The target is a DUF5753 domain-containing protein from Dactylosporangium, and the sequence used here may be just one domain of it.

Target sequence: MRNFYESPELVVTMDHFVILRPAHVQYRLDFLEGVYVLQHPRSGRTRPAQEIRAQYGVHDVRLFHTSDRQTFGQVRRALIRALEWRAHYATSAEA

Starting design, an 82-residue minibinder: HKEITIKTKGVTEKNAKKIIDKIVEKMKKLGFDEEIVRKDLTTLMNALKEAGKGKSVEKVFRNENGDTITVILEGLSEEELQ

This is the structural model for those sequences.
Amino acid sequence: MRNFYESPELVVTMDHFVILRPAHVQYRLDFLEGVYVLQHPRSGRTRPAQEIRAQYGVHDVRLFHTSDRQTFGQVRRALIRALEWRAHYATSAEA
Amino acid sequence: HKEITIKTKGVTEKNAKKIIDKIVEKMKKLGFDEEIVRKDLTTLMNALKEAGKGKSVEKVFRNENGDTITVILEGLSEEELQ
């Protein structure tokens, strides 16, 4: 499988996390460090937004955000799988 | 394979180091690399500091055995004021 996730808003490939909207931004997976989730507090009955963030160079960047829990989970799992796949191949190649 | 969640509430700038040290020690006992965990937790704590009051950050750590530890740090929104 070449793409771990694909939608009109973003694509997760073997090498890149690509934001398509609102503007095209491409992050190399090799340069992502410390991927984490930021959750905002609940305010009454409103579903809080969730963010996927990481270090990219010296910057902390927001890779993705949504209040749609299903979409958030799909994108997060795809990114984790892509990063794990790269780590696996990097380890195997050096053996 | 084990799946463990470590959640710490009431995180502040003053208790951040103590919290990191405590989590690192626990994860070391669970077979995670201390140097890697400390670096990643420090980065996560800095992210919480920049995010602001009442925020929560979460990161999944995985070792070679497939064990996972999910660390959740929840910042203190506001302490009682006198």
């Amino acid at each position: 499988m070449r793409n771990f996730y694909e939608s009109p808003e973003l694509v997760v490939t073997m090498d890149h996390f690509v934001i398509l909207r609102p503007a095209h931004v491409q992050y190399r997976l090799d340069f992502l460090e410390g991927v984490y989730v930021l959750q905002h507090p609940r305010s009454g009955r409103t579903r809080p937004a969730q963010e996927i963030r990481a270090q990219y160079g010296v910057h902390d960047v927001r890779l993705f955000h949504t209040s749609d829990r299903q979409t958030f989970g799909q994108v997060r799992r795809a990114l984790i799988r892509a990063l794990e796949w790269r780590a696996h191949y990097a380890t195997s190649a050096e053996a | 394979h084990k799946e463990i969640t470590i959640k710490t509430k009431g995180v502040t700038e003053k208790n951040a180091k103590k919290i990191i040290d405590k989590i690192v020690e626990k994860m070391k006992k669970l077979g995670f690399d201390e140097e890697i965990v400390r670096k990643d937790l420090t980065t996560l704590m800095n992210a919480l500091k920049e995010a602001g009051k009442g925020k929560s950050v979460e990161k999944v750590f995985r070792n070679e055995n497939g064990d996972t530890i999910t660390v959740i740090l929840e910042g203190l929104s506001e302490e009682e004021l006198q």

The site centres on a target strand running from Tyr36 to Gln39, with a loop at either end. The binder's second strand lies alongside it, its Ser56 and Glu58 making backbone hydrogen bonds with the target's Gln39 and Val37. The binder's second helix covers the target's Tyr36 and Leu38, and salt bridges reach the helical target residues Arg76 and Glu84. All the structures and binding effects described here are computed, and none has been measured. Each variant is built from the best design so far, the incumbent, and compared with it.

The first swap, L44G, is expected to hurt. Leu44, in the binder's second helix, rests against the target's Tyr36, and with glycine there the binder has no reliable placement. Glycine removes the hydrophobic side chain and tends to loosen a helix, and either effect could be responsible.

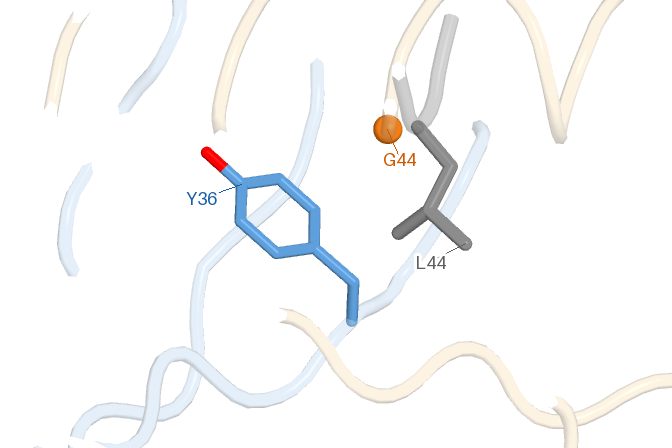
L44G beside the target's Tyr36, with the old side chain in gray, the new one in orange and target residues in blue. Here and below, any dashes link polar atoms that lie close in one sampled model; only those that persist from model to model count as bonds in the text.

With L44R, predicted affinity is lower. Arginine has ample bulk and suits a helix, yet the binding mode again becomes uncertain. Taken with glycine, this suggests that the spot beside the target's Tyr36 needs a side chain that is both substantial and nonpolar.

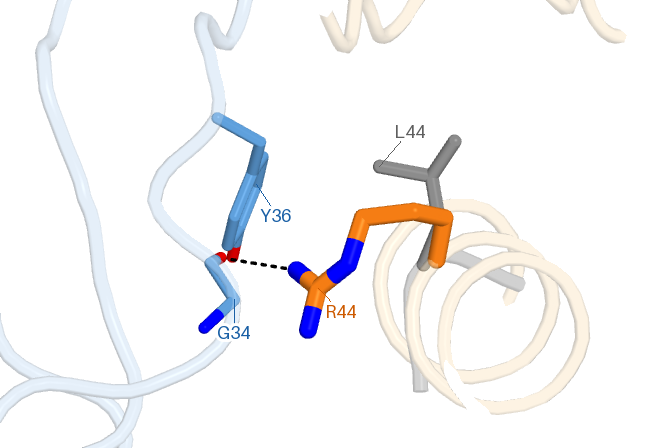
L44R with the target's Gly34 and Tyr36.

G54V leaves the modelled interface about as good as before. The binder's loop residue Gly54 only grazes the target's Pro41, whereas valine leans on Leu38. The binder's Lys55 gains contact with the target's Gln39, including a backbone hydrogen bond, and its Lys59 reaches Gly34. However, binder residues Ala51, Lys55 and Val57 lose touch with Leu38, His40 and Tyr36, respectively. The gains and losses seem to cancel, and Gly54 stays.

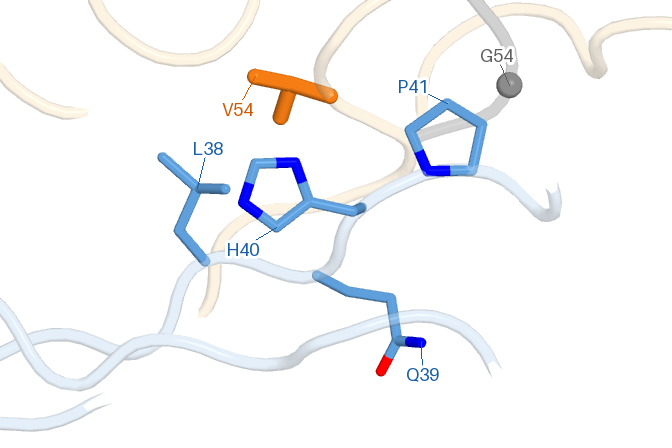
G54V near the target's Leu38, Gln39, His40 and Pro41, with the old binder laid onto the new pose.

The modelled interface deteriorates with E58I. The binder's Glu58 does two jobs, pairing with the target's Val37 through its backbone and with Arg76 through its charge. Isoleucine is comfortable in strands but cannot form a salt bridge, a plausible reason why this variant finds no dependable pose.

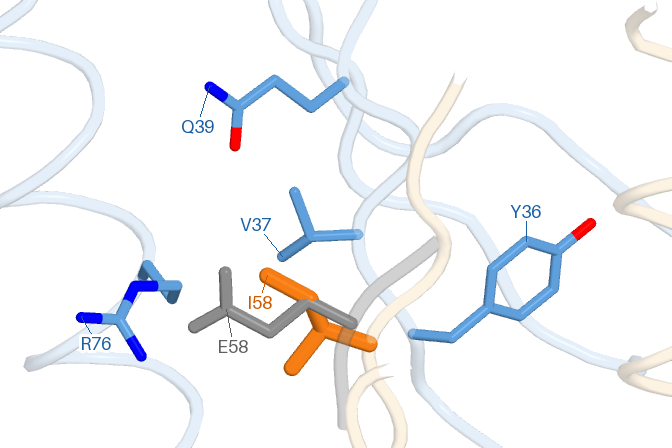
E58I with the target's Tyr36, Val37, Gln39 and Arg76.

Combining E58I with R62L makes predicted affinity far lower. Both binder residues that formed salt bridges, Glu58 to the target's Arg76 and Arg62 to its Glu84, are now hydrophobic, and the pose is unresolved. The drop exceeds that for E58I alone, so Arg62 probably contributes too.

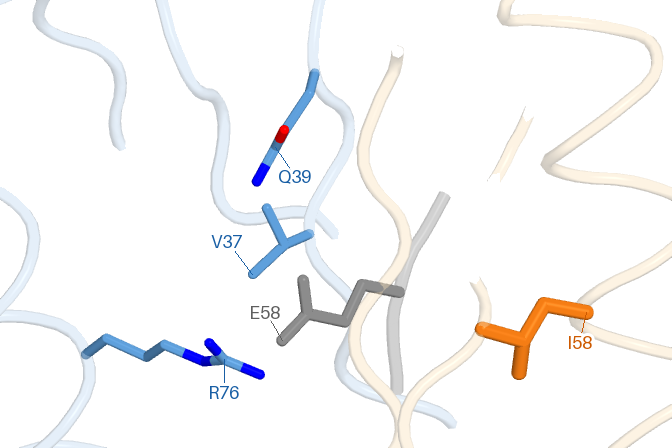
E58I near the target's Val37, Gln39 and Arg76, with the variant laid onto the earlier design's pose.

K55A is expected to help greatly. Lys55, in the loop before the binder's second strand, lies across the target's Leu38, His40 and Pro41, while alanine keeps only the Pro41 contact. Elsewhere, the binder's Thr43 and Lys59 settle against the target's Tyr36 as Val57 leaves it, and Lys59 also meets Gly34. Removing a long, charged side chain may let the whole binder seat more comfortably. This variant becomes the incumbent.

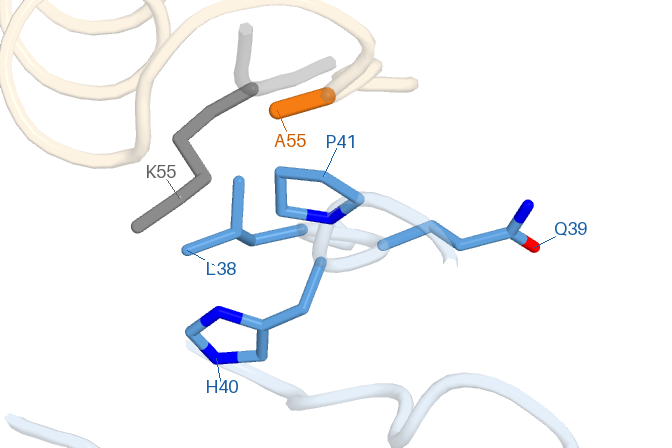
K55A with the target's Leu38, Gln39, His40 and Pro41.

For G54A together with E58D, predicted affinity is lower. The binder's Ala54 brushes the target's Pro41 much as glycine did. Its Asp58 keeps the backbone bond to Val37 and the salt bridge to Arg76, and adds contact with Val37, so the contacts do not explain the decline. Aspartate's shorter reach or the loop's reduced flexibility might matter, but the two swaps cannot be separated.

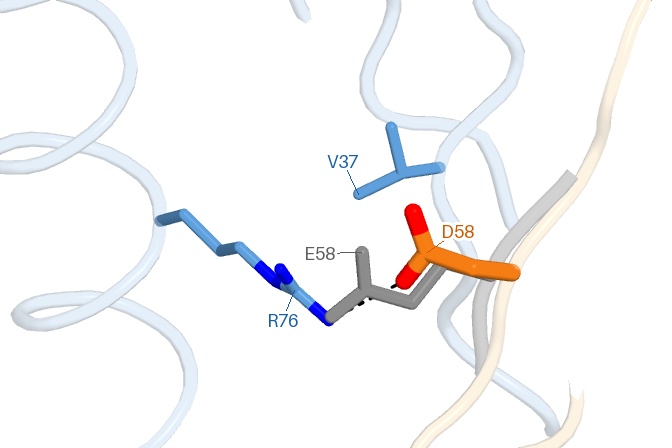
E58D with the target's Val37 and Arg76.

The modelled interface deteriorates sharply under A47V and A55L. These swaps enlarge two binder alanines, one facing the target's Tyr36 and the other its Pro41, and the binder no longer docks convincingly. Crowding is a reasonable guess, though it could arise at either position or both.

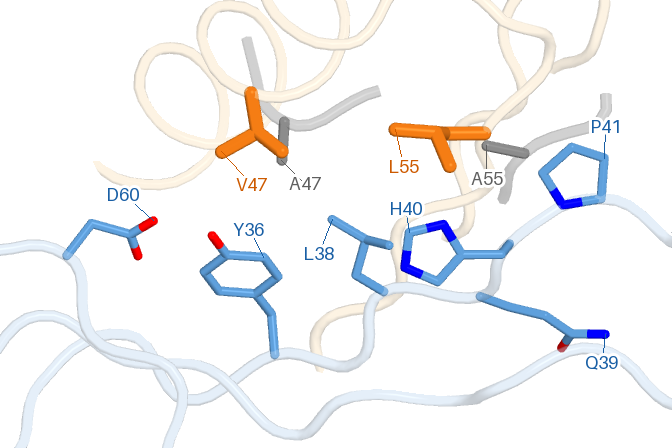
A55L and A47V among the target's Tyr36, Leu38, Gln39, His40, Pro41 and Asp60.

A55I, tried alone, is expected to hurt badly. The alanine's contact with the target's Pro41 gives way to an uncertain binding mode. Isoleucine branches close to the backbone, and this loop position may have no room for such bulk, however hydrophobic it is.

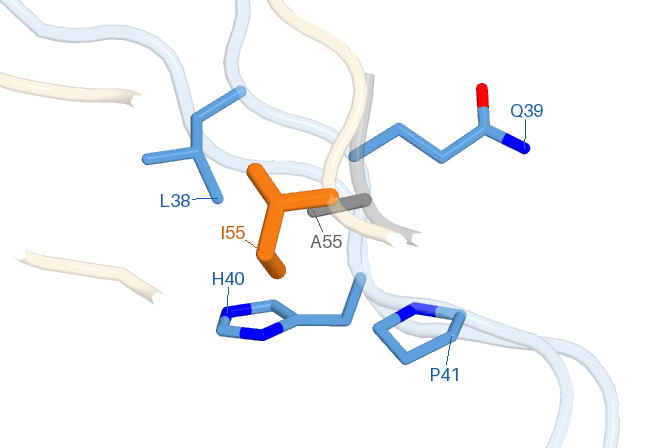
A55I with the target's Leu38, Gln39, His40 and Pro41.

R62E lowers predicted affinity. The binder's Arg62 forms a salt bridge with the target's Glu84, and the swap puts a negative charge beside that acid instead. Attraction turning into repulsion is the likely cause.

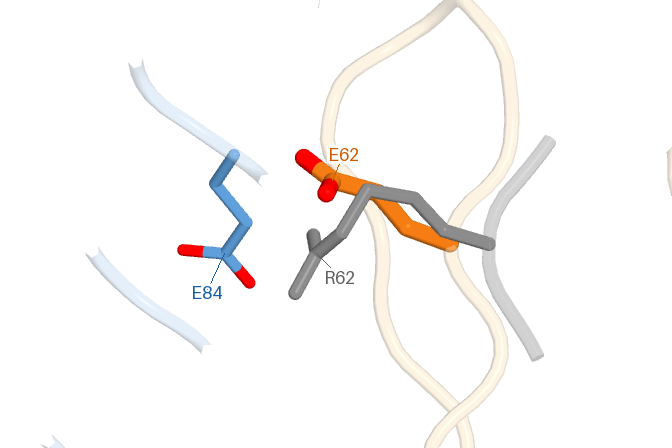
R62E with the target's Glu84.

With A55Q, predicted affinity is much lower. Glutamine is polar and unbranched near the backbone, yet like isoleucine it leaves the binder without a trustworthy pose. Since alanine also outperforms lysine here, small size appears to matter more than polarity beside the target's Pro41.

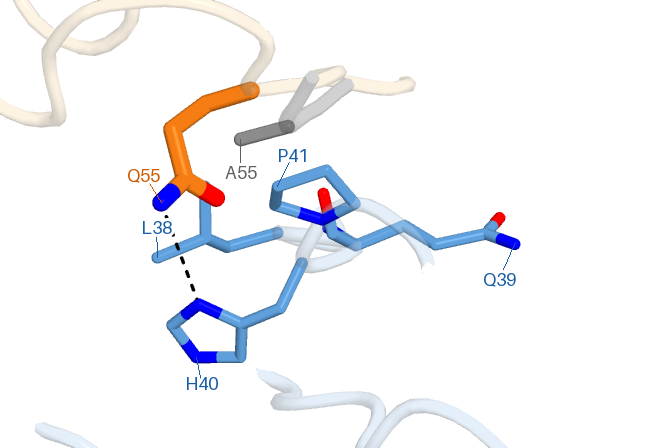
A55Q with the target's Leu38, Gln39, His40 and Pro41.

A47M makes the modelled interface deteriorate severely. The binder's Ala47 sits against the target's Tyr36, and with methionine the placement cannot be established. The helix probably approaches too closely for even a flexible larger side chain, which would also fit the earlier variant containing Val47.

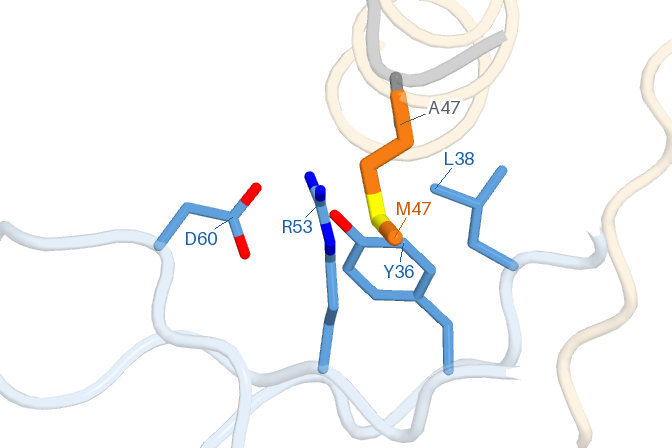
A47M near the target's Tyr36, Leu38, Arg53 and Asp60, with the variant laid onto the earlier design's pose.

The swap E58F is expected to hurt. Phenylalanine preserves the backbone bond to the target's Val37 and lays its ring against Val37 and Arg76. Aromatic rings can interact favorably with arginine, but here that apparently falls short of replacing the salt bridge.

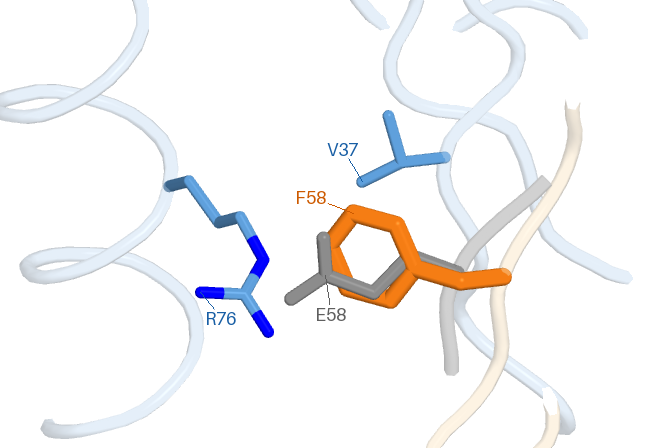
E58F with the target's Val37 and Arg76.

Predicted affinity is far lower with E58Q. Glutamine has nearly the shape of glutamate and keeps the backbone bond to the target's Val37, but the salt bridge to Arg76 disappears. This is the cleanest sign that the charge itself matters. Phenylalanine may fare less badly because its ring supplies compensating contact.

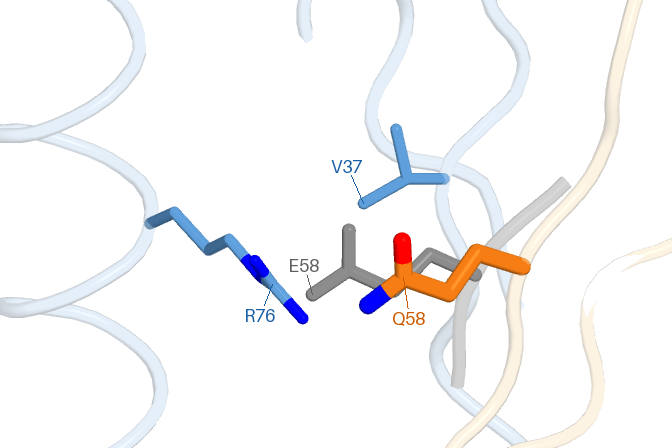
E58Q with the target's Val37 and Arg76.

When T43I and K59M are made together, the modelled interface improves. In the binder's helix, Ile43 keeps threonine's contact with the target's Tyr36 and also reaches Gln55. In its strand, Met59 touches the target's Gly34 and Tyr36 as lysine did, but carries no charge. The binder's Lys39 also gains a salt bridge to the target's Glu33. A more hydrophobic surround for Tyr36 is a plausible explanation, although neither swap can be credited alone. Both join the incumbent.

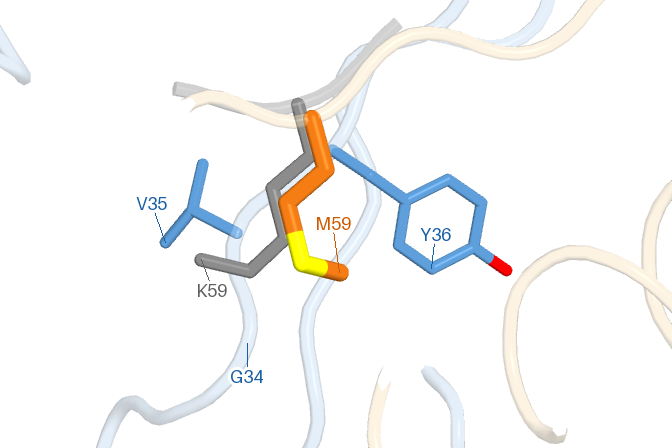
K59M with the target's Gly34, Val35 and Tyr36.

T8M leaves predicted affinity essentially unchanged. Position 8, in the binder's first strand, makes no lasting contact with the target as either residue. The salt bridge from the binder's Lys39 to the target's Glu33 vanishes without evident cost, hinting that it is marginal. Thr8 is retained.

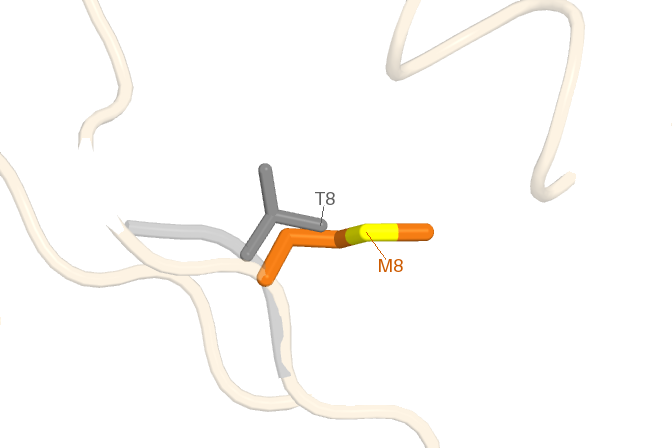
T8M, with no target residue close enough to be drawn.

The pair D40R and M59D is expected to make little difference. In the binder's helix, Asp40 only skims the target's Gly34, and Arg40 likewise skims Gly34 and Val35. Asp59 still touches the target's Tyr36 but gives up methionine's contact with Gly34. A flat result from two swaps can mean that both are neutral or that they offset each other. The incumbent stands.

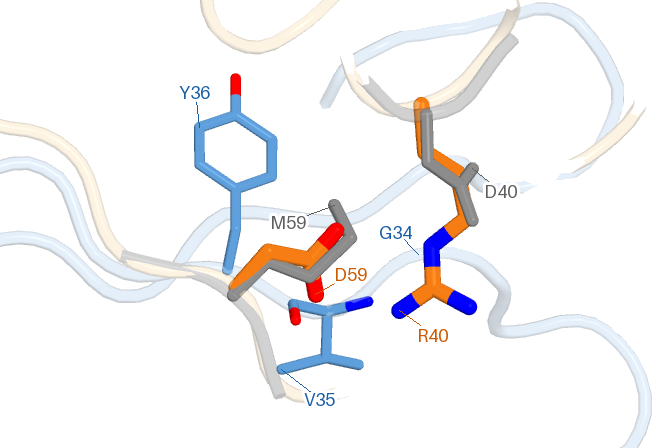
M59D and D40R with the target's Gly34, Val35 and Tyr36.

With D40R alone, predicted affinity is higher. The binder's Arg40 now rests on the target's Gly34 and forms a salt bridge with Glu33, while the bridge from Lys39 is lost. Exchanging an acid for a long basic side chain probably suits this acidic loop. The comparison also implies that M59D cancels the benefit in the preceding variant, perhaps by placing a negative charge where methionine gives nonpolar cover. D40R is carried forward.

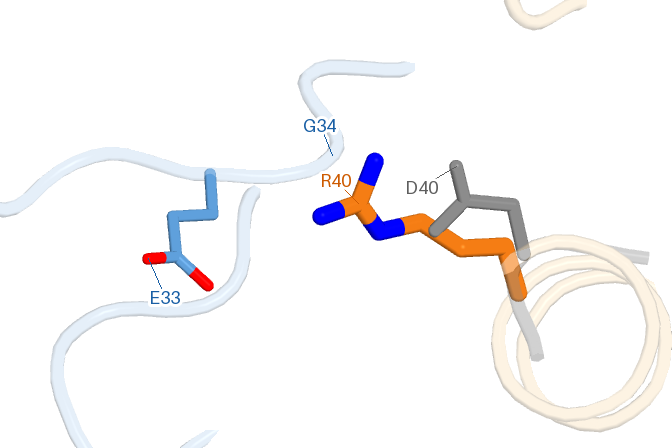
D40R with the target's Glu33 and Gly34.

This variant is the best overall, carrying D40R, T43I, K55A and K59M. Its predicted affinity is far higher than that of the starting design, and its interface is modelled with confidence.

Final design: HKEITIKTKGVTEKNAKKIIDKIVEKMKKLGFDEEIVRKRLTILMNALKEAGKGASVEMVFRNENGDTITVILEGLSEEELQ

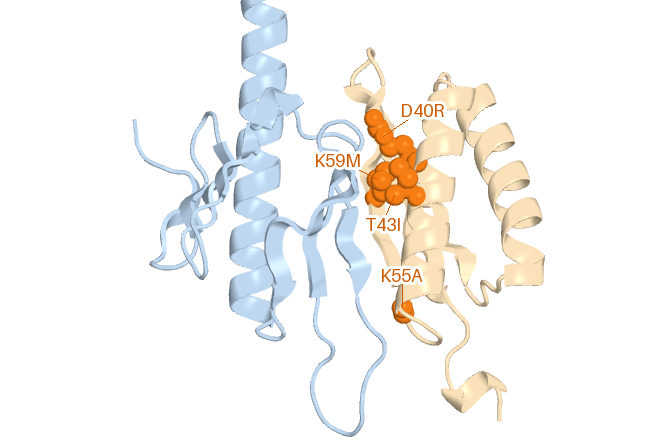
The whole final complex, with the target in pale blue, the binder in pale orange and side chains that differ from the start as orange spheres.

For this target, the predictions favor a binder that pairs a strand with the target's Val37 and Gln39, through binder positions 58 and 56, and surrounds the target's Tyr36 with nonpolar side chains. Leu44 and a small Ala47 serve that purpose, along with Ile43 and Met59, which were introduced as a pair. The binder's Ala51 and Val57 cover the target's Leu38, and position 55 does best as alanine, next to His40 and Pro41.

Around this core, the predictions favor complementary charges: the binder's Arg40 for the target's Glu33, Glu58 for Arg76, and Arg62 for Glu84. The final model also pairs the binder's Glu50 with the target's Arg53, though no variant tests this. The changes to avoid in the binder, as modelled, are larger side chains at 47 or 55, glycine or arginine at 44, a neutral residue at 58, an acid at 62, and probably aspartate at 59.